# A nanobody against a DUF5678 protein

The surface this binder covers combines a helix bearing both acidic and oily side chains, a neighbouring loop and an exposed strand. It belongs to a DUF5678 domain-containing protein from Chloroflexota, and the sequence shown may be one domain of it. Nothing here is measured in a laboratory: structures and binding effects alike are computed predictions.

The target: MPATLDENIAAYEKMKAYLEAEHFGKWALFYDEEFIDSYDEFEDAGYEAIKRFGLGPYHIRQVGVKRVIRLPFVVE

The starting nanobody: EVQLVESGGGLVQTGDSLRLSCAASGSDSPIEFMAWFRQAPGKQRELVARVYGDSPPKYADFAKVRFTISRDTAKQTVYLQMSSLRPEDTAVYYCAVIDGSYGYWGQGTQVTVSS

The predicted pose of the binder on its target:
Amino acid sequence: MPATLDENIAAYEKMKAYLEAEHFGKWALFYDEEFIDSYDEFEDAGYEAIKRFGLGPYHIRQVGVKRVIRLPFVVE
Amino acid sequence: EVQLVESGGGLVQTGDSLRLSCAASGSDSPIEFMAWFRQAPGKQRELVARVYGDSPPKYADFAKVRFTISRDTAKQTVYLQMSSLRPEDTAVYYCAVIDGSYGYWGQGTQVTVSS
Repeated sequence: MPATLDENIAAYEKMKAYLEAEHFGKWALFYDEEFIDSYDEFEDAGYEAIKRFGLGPYHIRQVGVKRVIRLPFVVE
Repeated sequence: EVQLVESGGGLVQTGDSLRLSCAASGSDSPIEFMAWFRQAPGKQRELVARVYGDSPPKYADFAKVRFTISRDTAKQTVYLQMSSLRPEDTAVYYCAVIDGSYGYWGQGTQVTVSS
């Protein structure tokens, strides 16, 4: 079975420094605890996720972008 | 959990038109990413067309002229209007969506185009 969403989020966090240095501002795609690639737009990452991995779950996140927002999904 | 129901496939002749439908249910929010893929026997599954939010639709090269993707957001339904069908369009056509962190696939609907 593929990794859970939480496991993919953890994989992102382990690579955060590298991703921010090399892929800042791009949309990173994680599946099965692995960094797959980064993309200029969310929909490009989404297209690749569904094409390559079908059901998921995935973690797609914009690298290094920080916002003051209402509660994020992962905090809940 | 999202459920997808495809319909509209069948056996048609070269030059005919078909309209495929895919209805999505089980999501509490609008589904922004919806797509059609196809898989011919012995071939890899390939993109036909996709929609994302308010962005213009995107198409594979073979589909740009003859196929039109559209969406009814009130019904959470994506359509594929196929015109000028050719035998090489013969394939199982699959609907796919992304809802949150998950992708969902339909069971597929067979399109067969005879010469």

Numbering runs sequentially along each chain, without an antibody scheme. Every change is made in the binder, mostly in its three binding loops, CDR1 to CDR3. Each round is compared with the parent, the best design so far.

## CDR3 and CDR2

Does changing isoleucine 98 to leucine, in CDR3, help or harm predicted binding? Neither, really, and the parent stays. The starting design has no reliable placement on the target. Leu98 is modelled against target Phe42, Gly46 and Ile50, but exchanging one oily side chain for another brings no clear advantage.

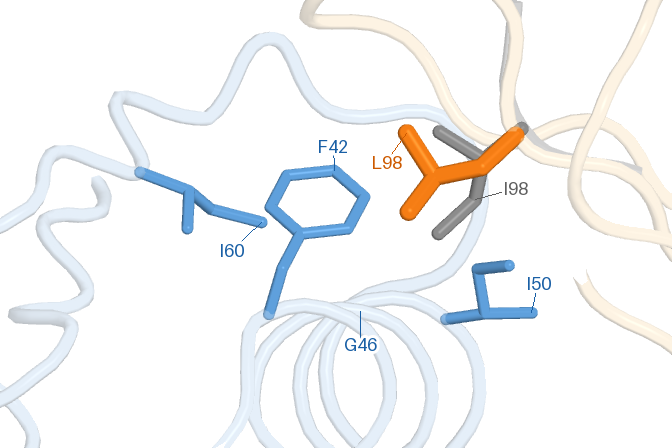
Isoleucine 98 to leucine near target Phe42, Gly46, Ile50 and Ile60, with the old side chain gray, the new one orange and target residues blue. In every panel, a dashed line is a polar contact in that particular model; some don't hold up in repeat predictions, and the text doesn't count them.

Is predicted binding increased, decreased or unchanged by tyrosine 52 to proline in CDR2, with alanine 96 to serine and glycine 103 to lysine in CDR3? Decreased. Neither parent nor variant docks convincingly, so contacts cannot explain the drop.

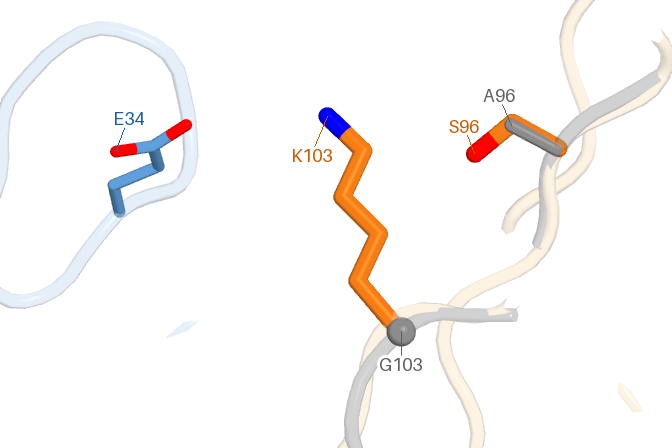
Glycine 103 to lysine and alanine 96 to serine, with the old binder laid onto the new pose and target Glu34 drawn.

A colleague expects poorer binding from lysine 58 to arginine in CDR2, with glycine 103 to alanine and tyrosine 104 to serine in CDR3. Do the predictions agree? They do. Again there is no dependable pose to interpret, and no single change can be blamed.

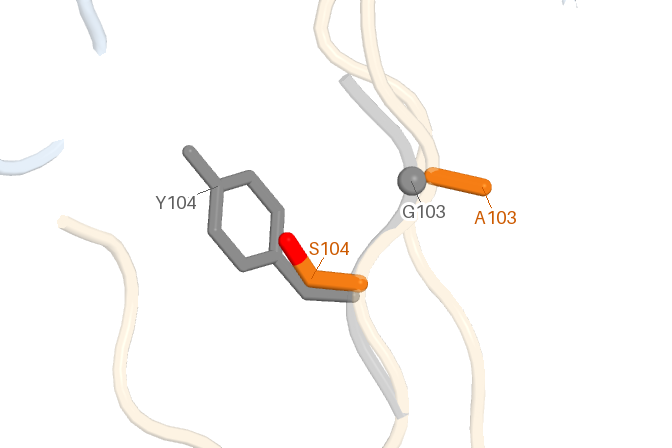
Glycine 103 to alanine and tyrosine 104 to serine, with the old binder laid onto the new pose and no target residue near enough to draw.

Does isoleucine 98 to threonine help or harm? It helps predicted binding, and this variant becomes the parent. The binder now has a defined pose, with Thr98 resting on target Gly46 and Ile50 and hydrogen bonding to target Tyr58. Threonine keeps isoleucine's branched shape but adds a hydroxyl, which may supply the anchor that both isoleucine and leucine lack.

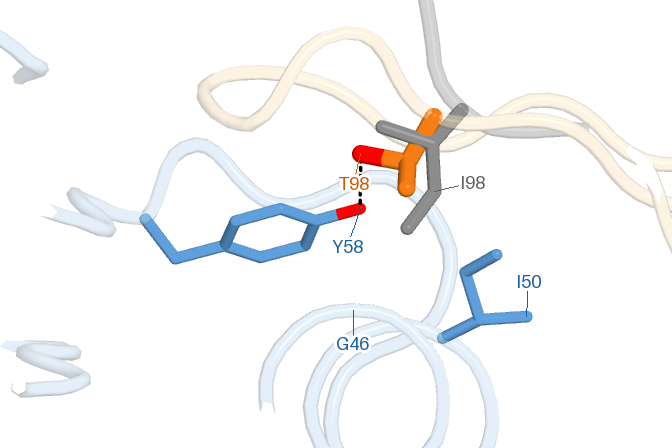
Isoleucine 98 to threonine beside target Gly46, Ile50 and Tyr58.

## CDR3 along the target's loop

How would you classify the predicted effect of tyrosine 102 to lysine? Binding is greatly decreased. In the parent, Tyr102 lies against target Pro57 while its backbone hydrogen bonds to target Tyr58. With lysine the pose becomes uncertain. Aromatic rings stack well on proline, and a flexible, charged chain is probably a poor substitute.

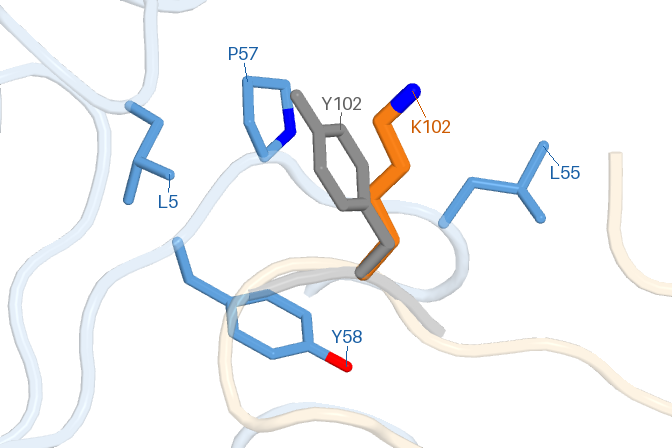
Tyrosine 102 to lysine near target Leu5, Leu55, Pro57 and Tyr58.

Is it true that glycine 103 to tyrosine gives a weaker binder? Yes, a far weaker one in the prediction. The backbone of Gly103 hydrogen bonds to the backbone of target Leu55 and also to target Tyr58, whereas the variant has no trustworthy pose. Such a close approach may leave no room for a ring.

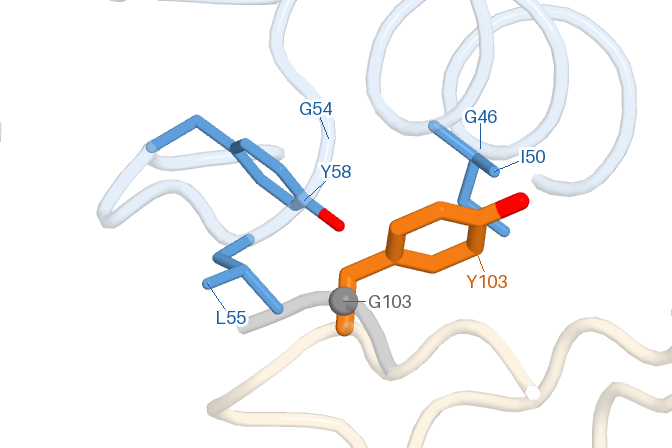
Glycine 103 to tyrosine, laid onto the earlier design's pose, near target Gly46, Ile50, Gly54, Leu55 and Tyr58.

## CDR1, CDR2 and the acidic helix

Do phenylalanine 33 to leucine, arginine 50 to histidine and serine 101 to threonine, one in each CDR, help or harm? They harm predicted binding and leave the pose unresolved. In the parent, Phe33 covers target Glu43, Tyr47 and Ile50, and Arg50 contacts target Glu43 and forms a salt bridge with Asp44. Ser101 touches target Leu5 and pairs its backbone with Tyr58. With all three altered, the cause cannot be isolated.

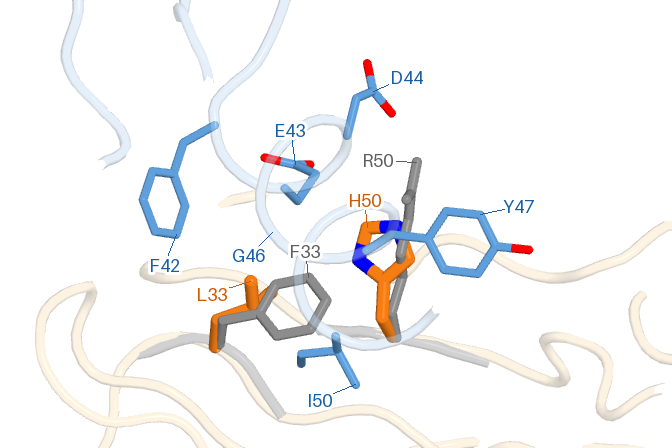
Phenylalanine 33 to leucine and arginine 50 to histidine, laid onto the earlier design's pose, near target Phe42, Glu43, Asp44, Tyr47 and Ile50.

With arginine 50 to isoleucine alone, does predicted binding rise, fall or hold? It holds about level, and the parent stays. Arginine's salt bridge to target Asp44 and hydrogen bond to the Glu43 backbone disappear, and isoleucine only grazes target Glu43 and Tyr47. Binder Lys58 also loses its bridge to Glu43, while Phe33 shifts from target Tyr47 to Phe42. Exposed salt bridges compete with water, which may be why these seem dispensable.

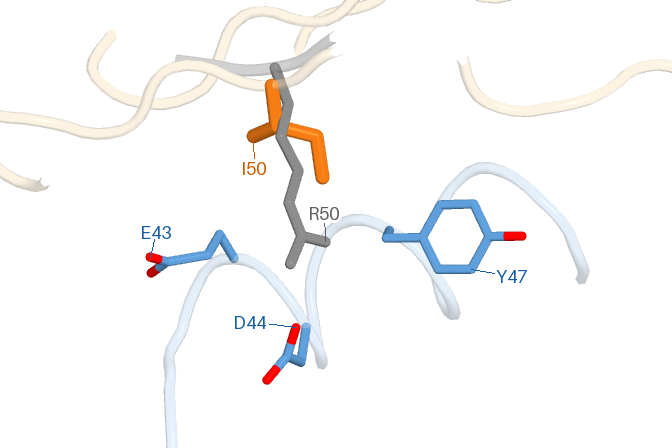
Arginine 50 to isoleucine beside target Glu43, Asp44 and Tyr47.

Would a colleague be right to expect weaker binding from aspartate 28 to threonine and serine 29 to glutamine in CDR1, with serine 55 to arginine in CDR2? No, predicted binding is stronger, and all three are carried forward. Positions 28 and 29 make no lasting contact before or after. Ser55 only brushes target Glu43, but Arg55 forms salt bridges with both Glu41 and Glu43. That charge pairing is a plausible reason, though it is not tested alone.

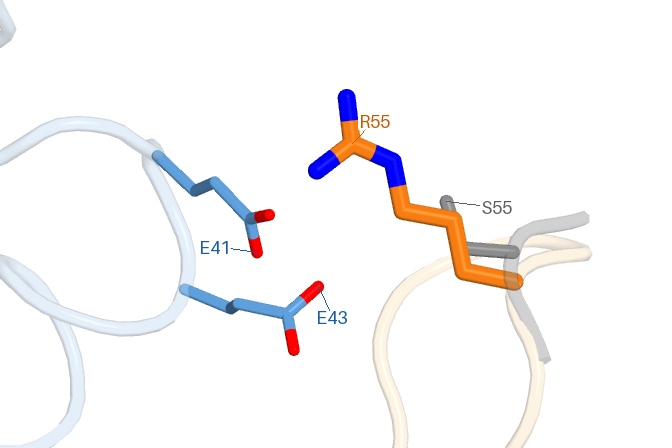
Serine 55 to arginine beside target Glu41 and Glu43.

Do threonine 28 to aspartate, arginine 55 to serine and threonine 98 to leucine help or harm? They harm predicted binding severely, and no reliable pose remains. Thr28 has no steady contact to lose, but the other changes remove the arginine that pairs with target Glu41 and Glu43 and the hydroxyl that reaches target Tyr58. Either loss, or both, could be responsible.

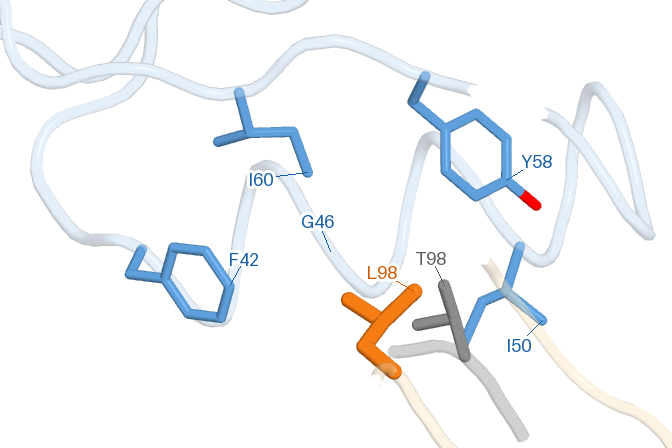
Threonine 98 to leucine near target Phe42, Gly46, Ile50, Tyr58 and Ile60.

Where does tyrosine 52 to histidine, in CDR2, move predicted binding: up, down or nowhere? Down. Both rings sit against target Phe42 and Glu43, and histidine even adds a hydrogen bond to Glu43. However, binder Lys58 loses its salt bridge to target Asp44, and the smaller, more polar ring may cover Phe42 less well.

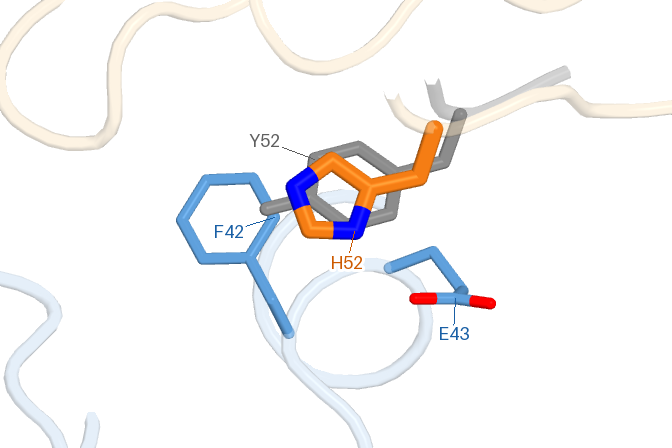
Tyrosine 52 to histidine beside target Phe42 and Glu43.

## CDR3 along the target's strand and loop

Is it true that glycine 100 to alanine, tyrosine 102 to glutamate and tyrosine 104 to arginine together weaken binding? Yes, the predicted drop is large, and the pose is no longer clear. In the parent, Gly100 pairs its backbone with target Ile60, Tyr102 rests on target Pro57, and Tyr104 skims target Leu55. Losing the ring at 102 is a suspect, given the lysine result, but the changes are not separated.

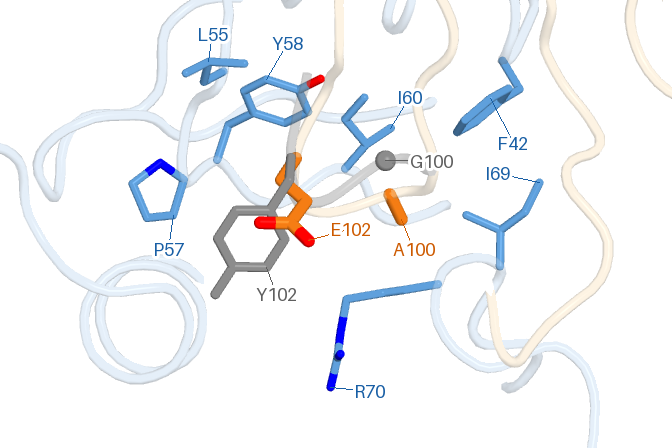
Glycine 100 to alanine and tyrosine 102 to glutamate near target Phe42, Leu55, Pro57, Tyr58 and Ile60.

Does glycine 100 to methionine help or harm? It helps predicted binding greatly, giving a new parent. The backbone hydrogen bond with target Ile60 survives, and the new side chain reaches target Trp27 and Phe42. Flexible, oily methionine probably fills space that glycine leaves empty, outweighing the contact lost between binder Phe33 and target Ile50.

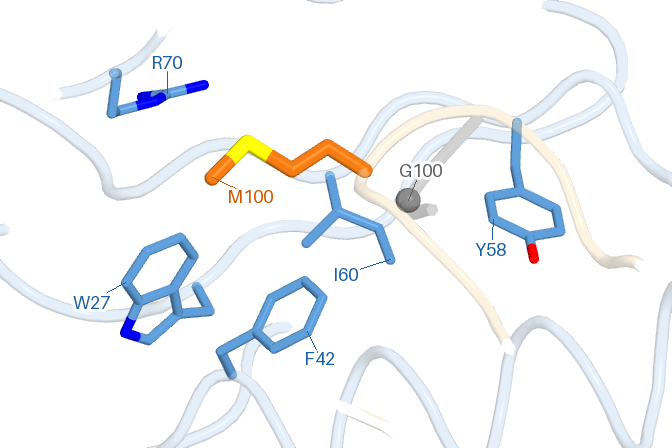
Glycine 100 to methionine near target Trp27, Phe42, Tyr58, Ile60 and Arg70.

Is predicted binding increased, decreased or unchanged by glycine 103 to valine? Sharply decreased. The pose in which Gly103 hydrogen bonds to target Leu55 and Tyr58 gives way to an uncertain one. Every variant replacing this glycine fares worse, suggesting that the site needs its small size or backbone freedom.

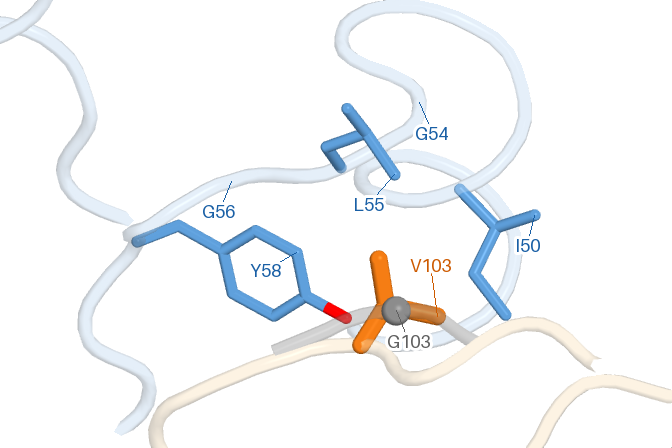
Glycine 103 to valine near target Ile50, Gly54, Leu55, Gly56 and Tyr58.

## CDR1 and CDR3

A colleague thinks glycine 26 to alanine, in CDR1, will weaken binding. Is that so? No, predicted binding is comparable, and the parent stays. Neither residue keeps any contact with the target, so the extra methyl probably has little to disturb.

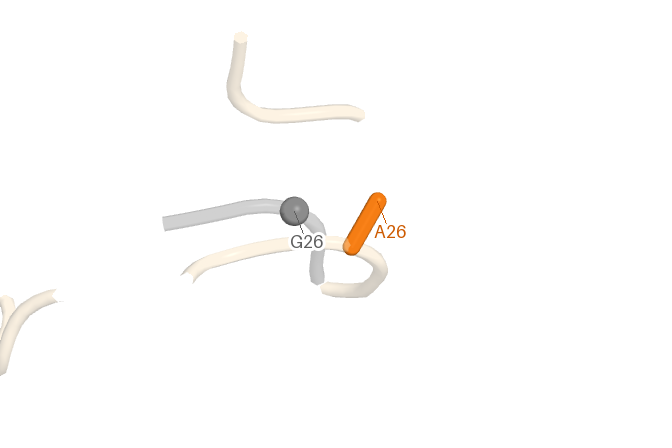
Glycine 26 to alanine, with no target residue near enough to draw.

Does glutamine 29 to tyrosine, also in CDR1, help or harm? Neither, by the prediction, and glutamine is kept. Like glutamine, the ring finds no steady partner on the target.

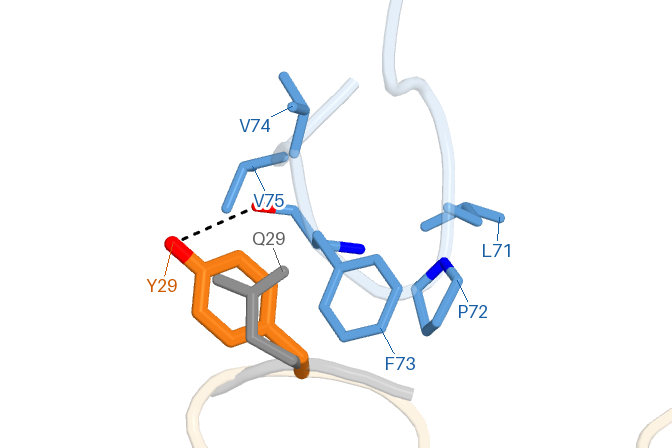
Glutamine 29 to tyrosine, with target Leu71, Pro72, Phe73, Val74 and Val75 drawn.

How would you classify the predicted effect of valine 97 to threonine, at the base of CDR3? Binding is increased, and the change is kept. These similarly shaped residues both make only glancing contact with target Ile50. Nearby, binder Phe33 regains target Ile50 but leaves Gly46, and binder Ala96 loses Ile50. The loop may settle differently, but the contacts do not clearly explain the gain.

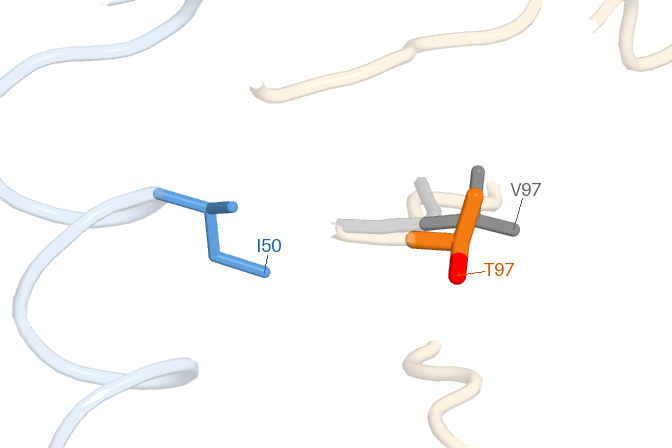
Valine 97 to threonine beside target Ile50.

Is it true that alanine 35 to proline in CDR1, with methionine 100 to tyrosine and tyrosine 102 to glutamate in CDR3, binds more poorly? Yes, according to the prediction. Pro35 meets target Ile50 more fully than alanine does. Tyr100 adds target Trp27 and Phe42, while Met100 in this parent lies on Ile60. Glu102 keeps the backbone hydrogen bond to target Tyr58 but gives up Pro57. That loss may outweigh the added packing, although none of these changes is tried alone.

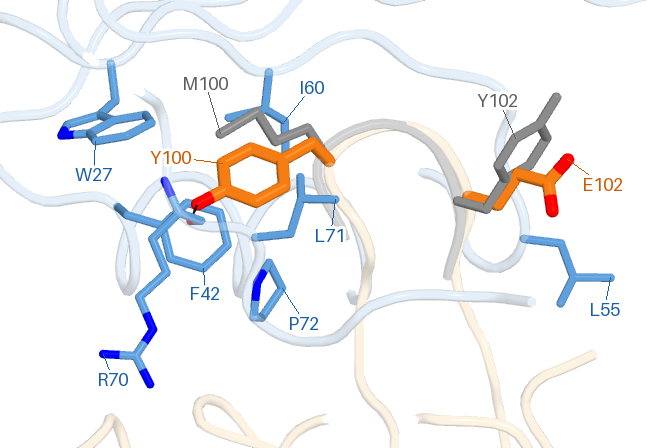
Methionine 100 to tyrosine and tyrosine 102 to glutamate near target Trp27, Phe42, Leu55, Ile60 and Arg70.

## The whole interface

The best design is the parent obtained with valine 97 to threonine. It carries Thr28, Gln29, Arg55, Thr97, Thr98 and Met100, has a confidently modelled interface, and is predicted to bind far better than the start.

Its sequence: EVQLVESGGGLVQTGDSLRLSCAASGSTQPIEFMAWFRQAPGKQRELVARVYGDRPPKYADFAKVRFTISRDTAKQTVYLQMSSLRPEDTAVYYCATTDMSYGYWGQGTQVTVSS

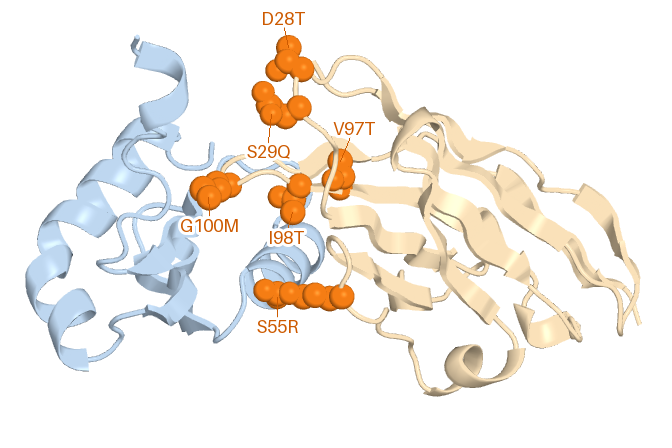
The final complex, with the target pale blue, the binder pale orange and side chains that differ from the start as orange spheres.

The predictions favor a CDR3 whose backbone, from 100 to 103, hydrogen bonds to target Ile60, Tyr58 and Leu55. Along that loop they favor threonine at 97, a small hydroxyl-bearing side chain at 98 for target Tyr58, an oily methionine at 100 near target Ile60, a ring at 102 over target Pro57, and glycine at 103.

On the helix, binder Phe33 and framework residues Phe37, Leu47 and Trp105 together cover target Tyr47 and Ile50, while binder Tyr52 covers target Phe42. Binder Arg50, Arg55 and Lys58 meet the acidic target Glu41, Glu43 and Asp44, though Arg50 can give way to isoleucine at little predicted cost. The changes tried alone at 26 and 29 make little difference. The predictions argue against any side chain tried at 103, a charge at 102, histidine at 52, and a purely oily residue at 98.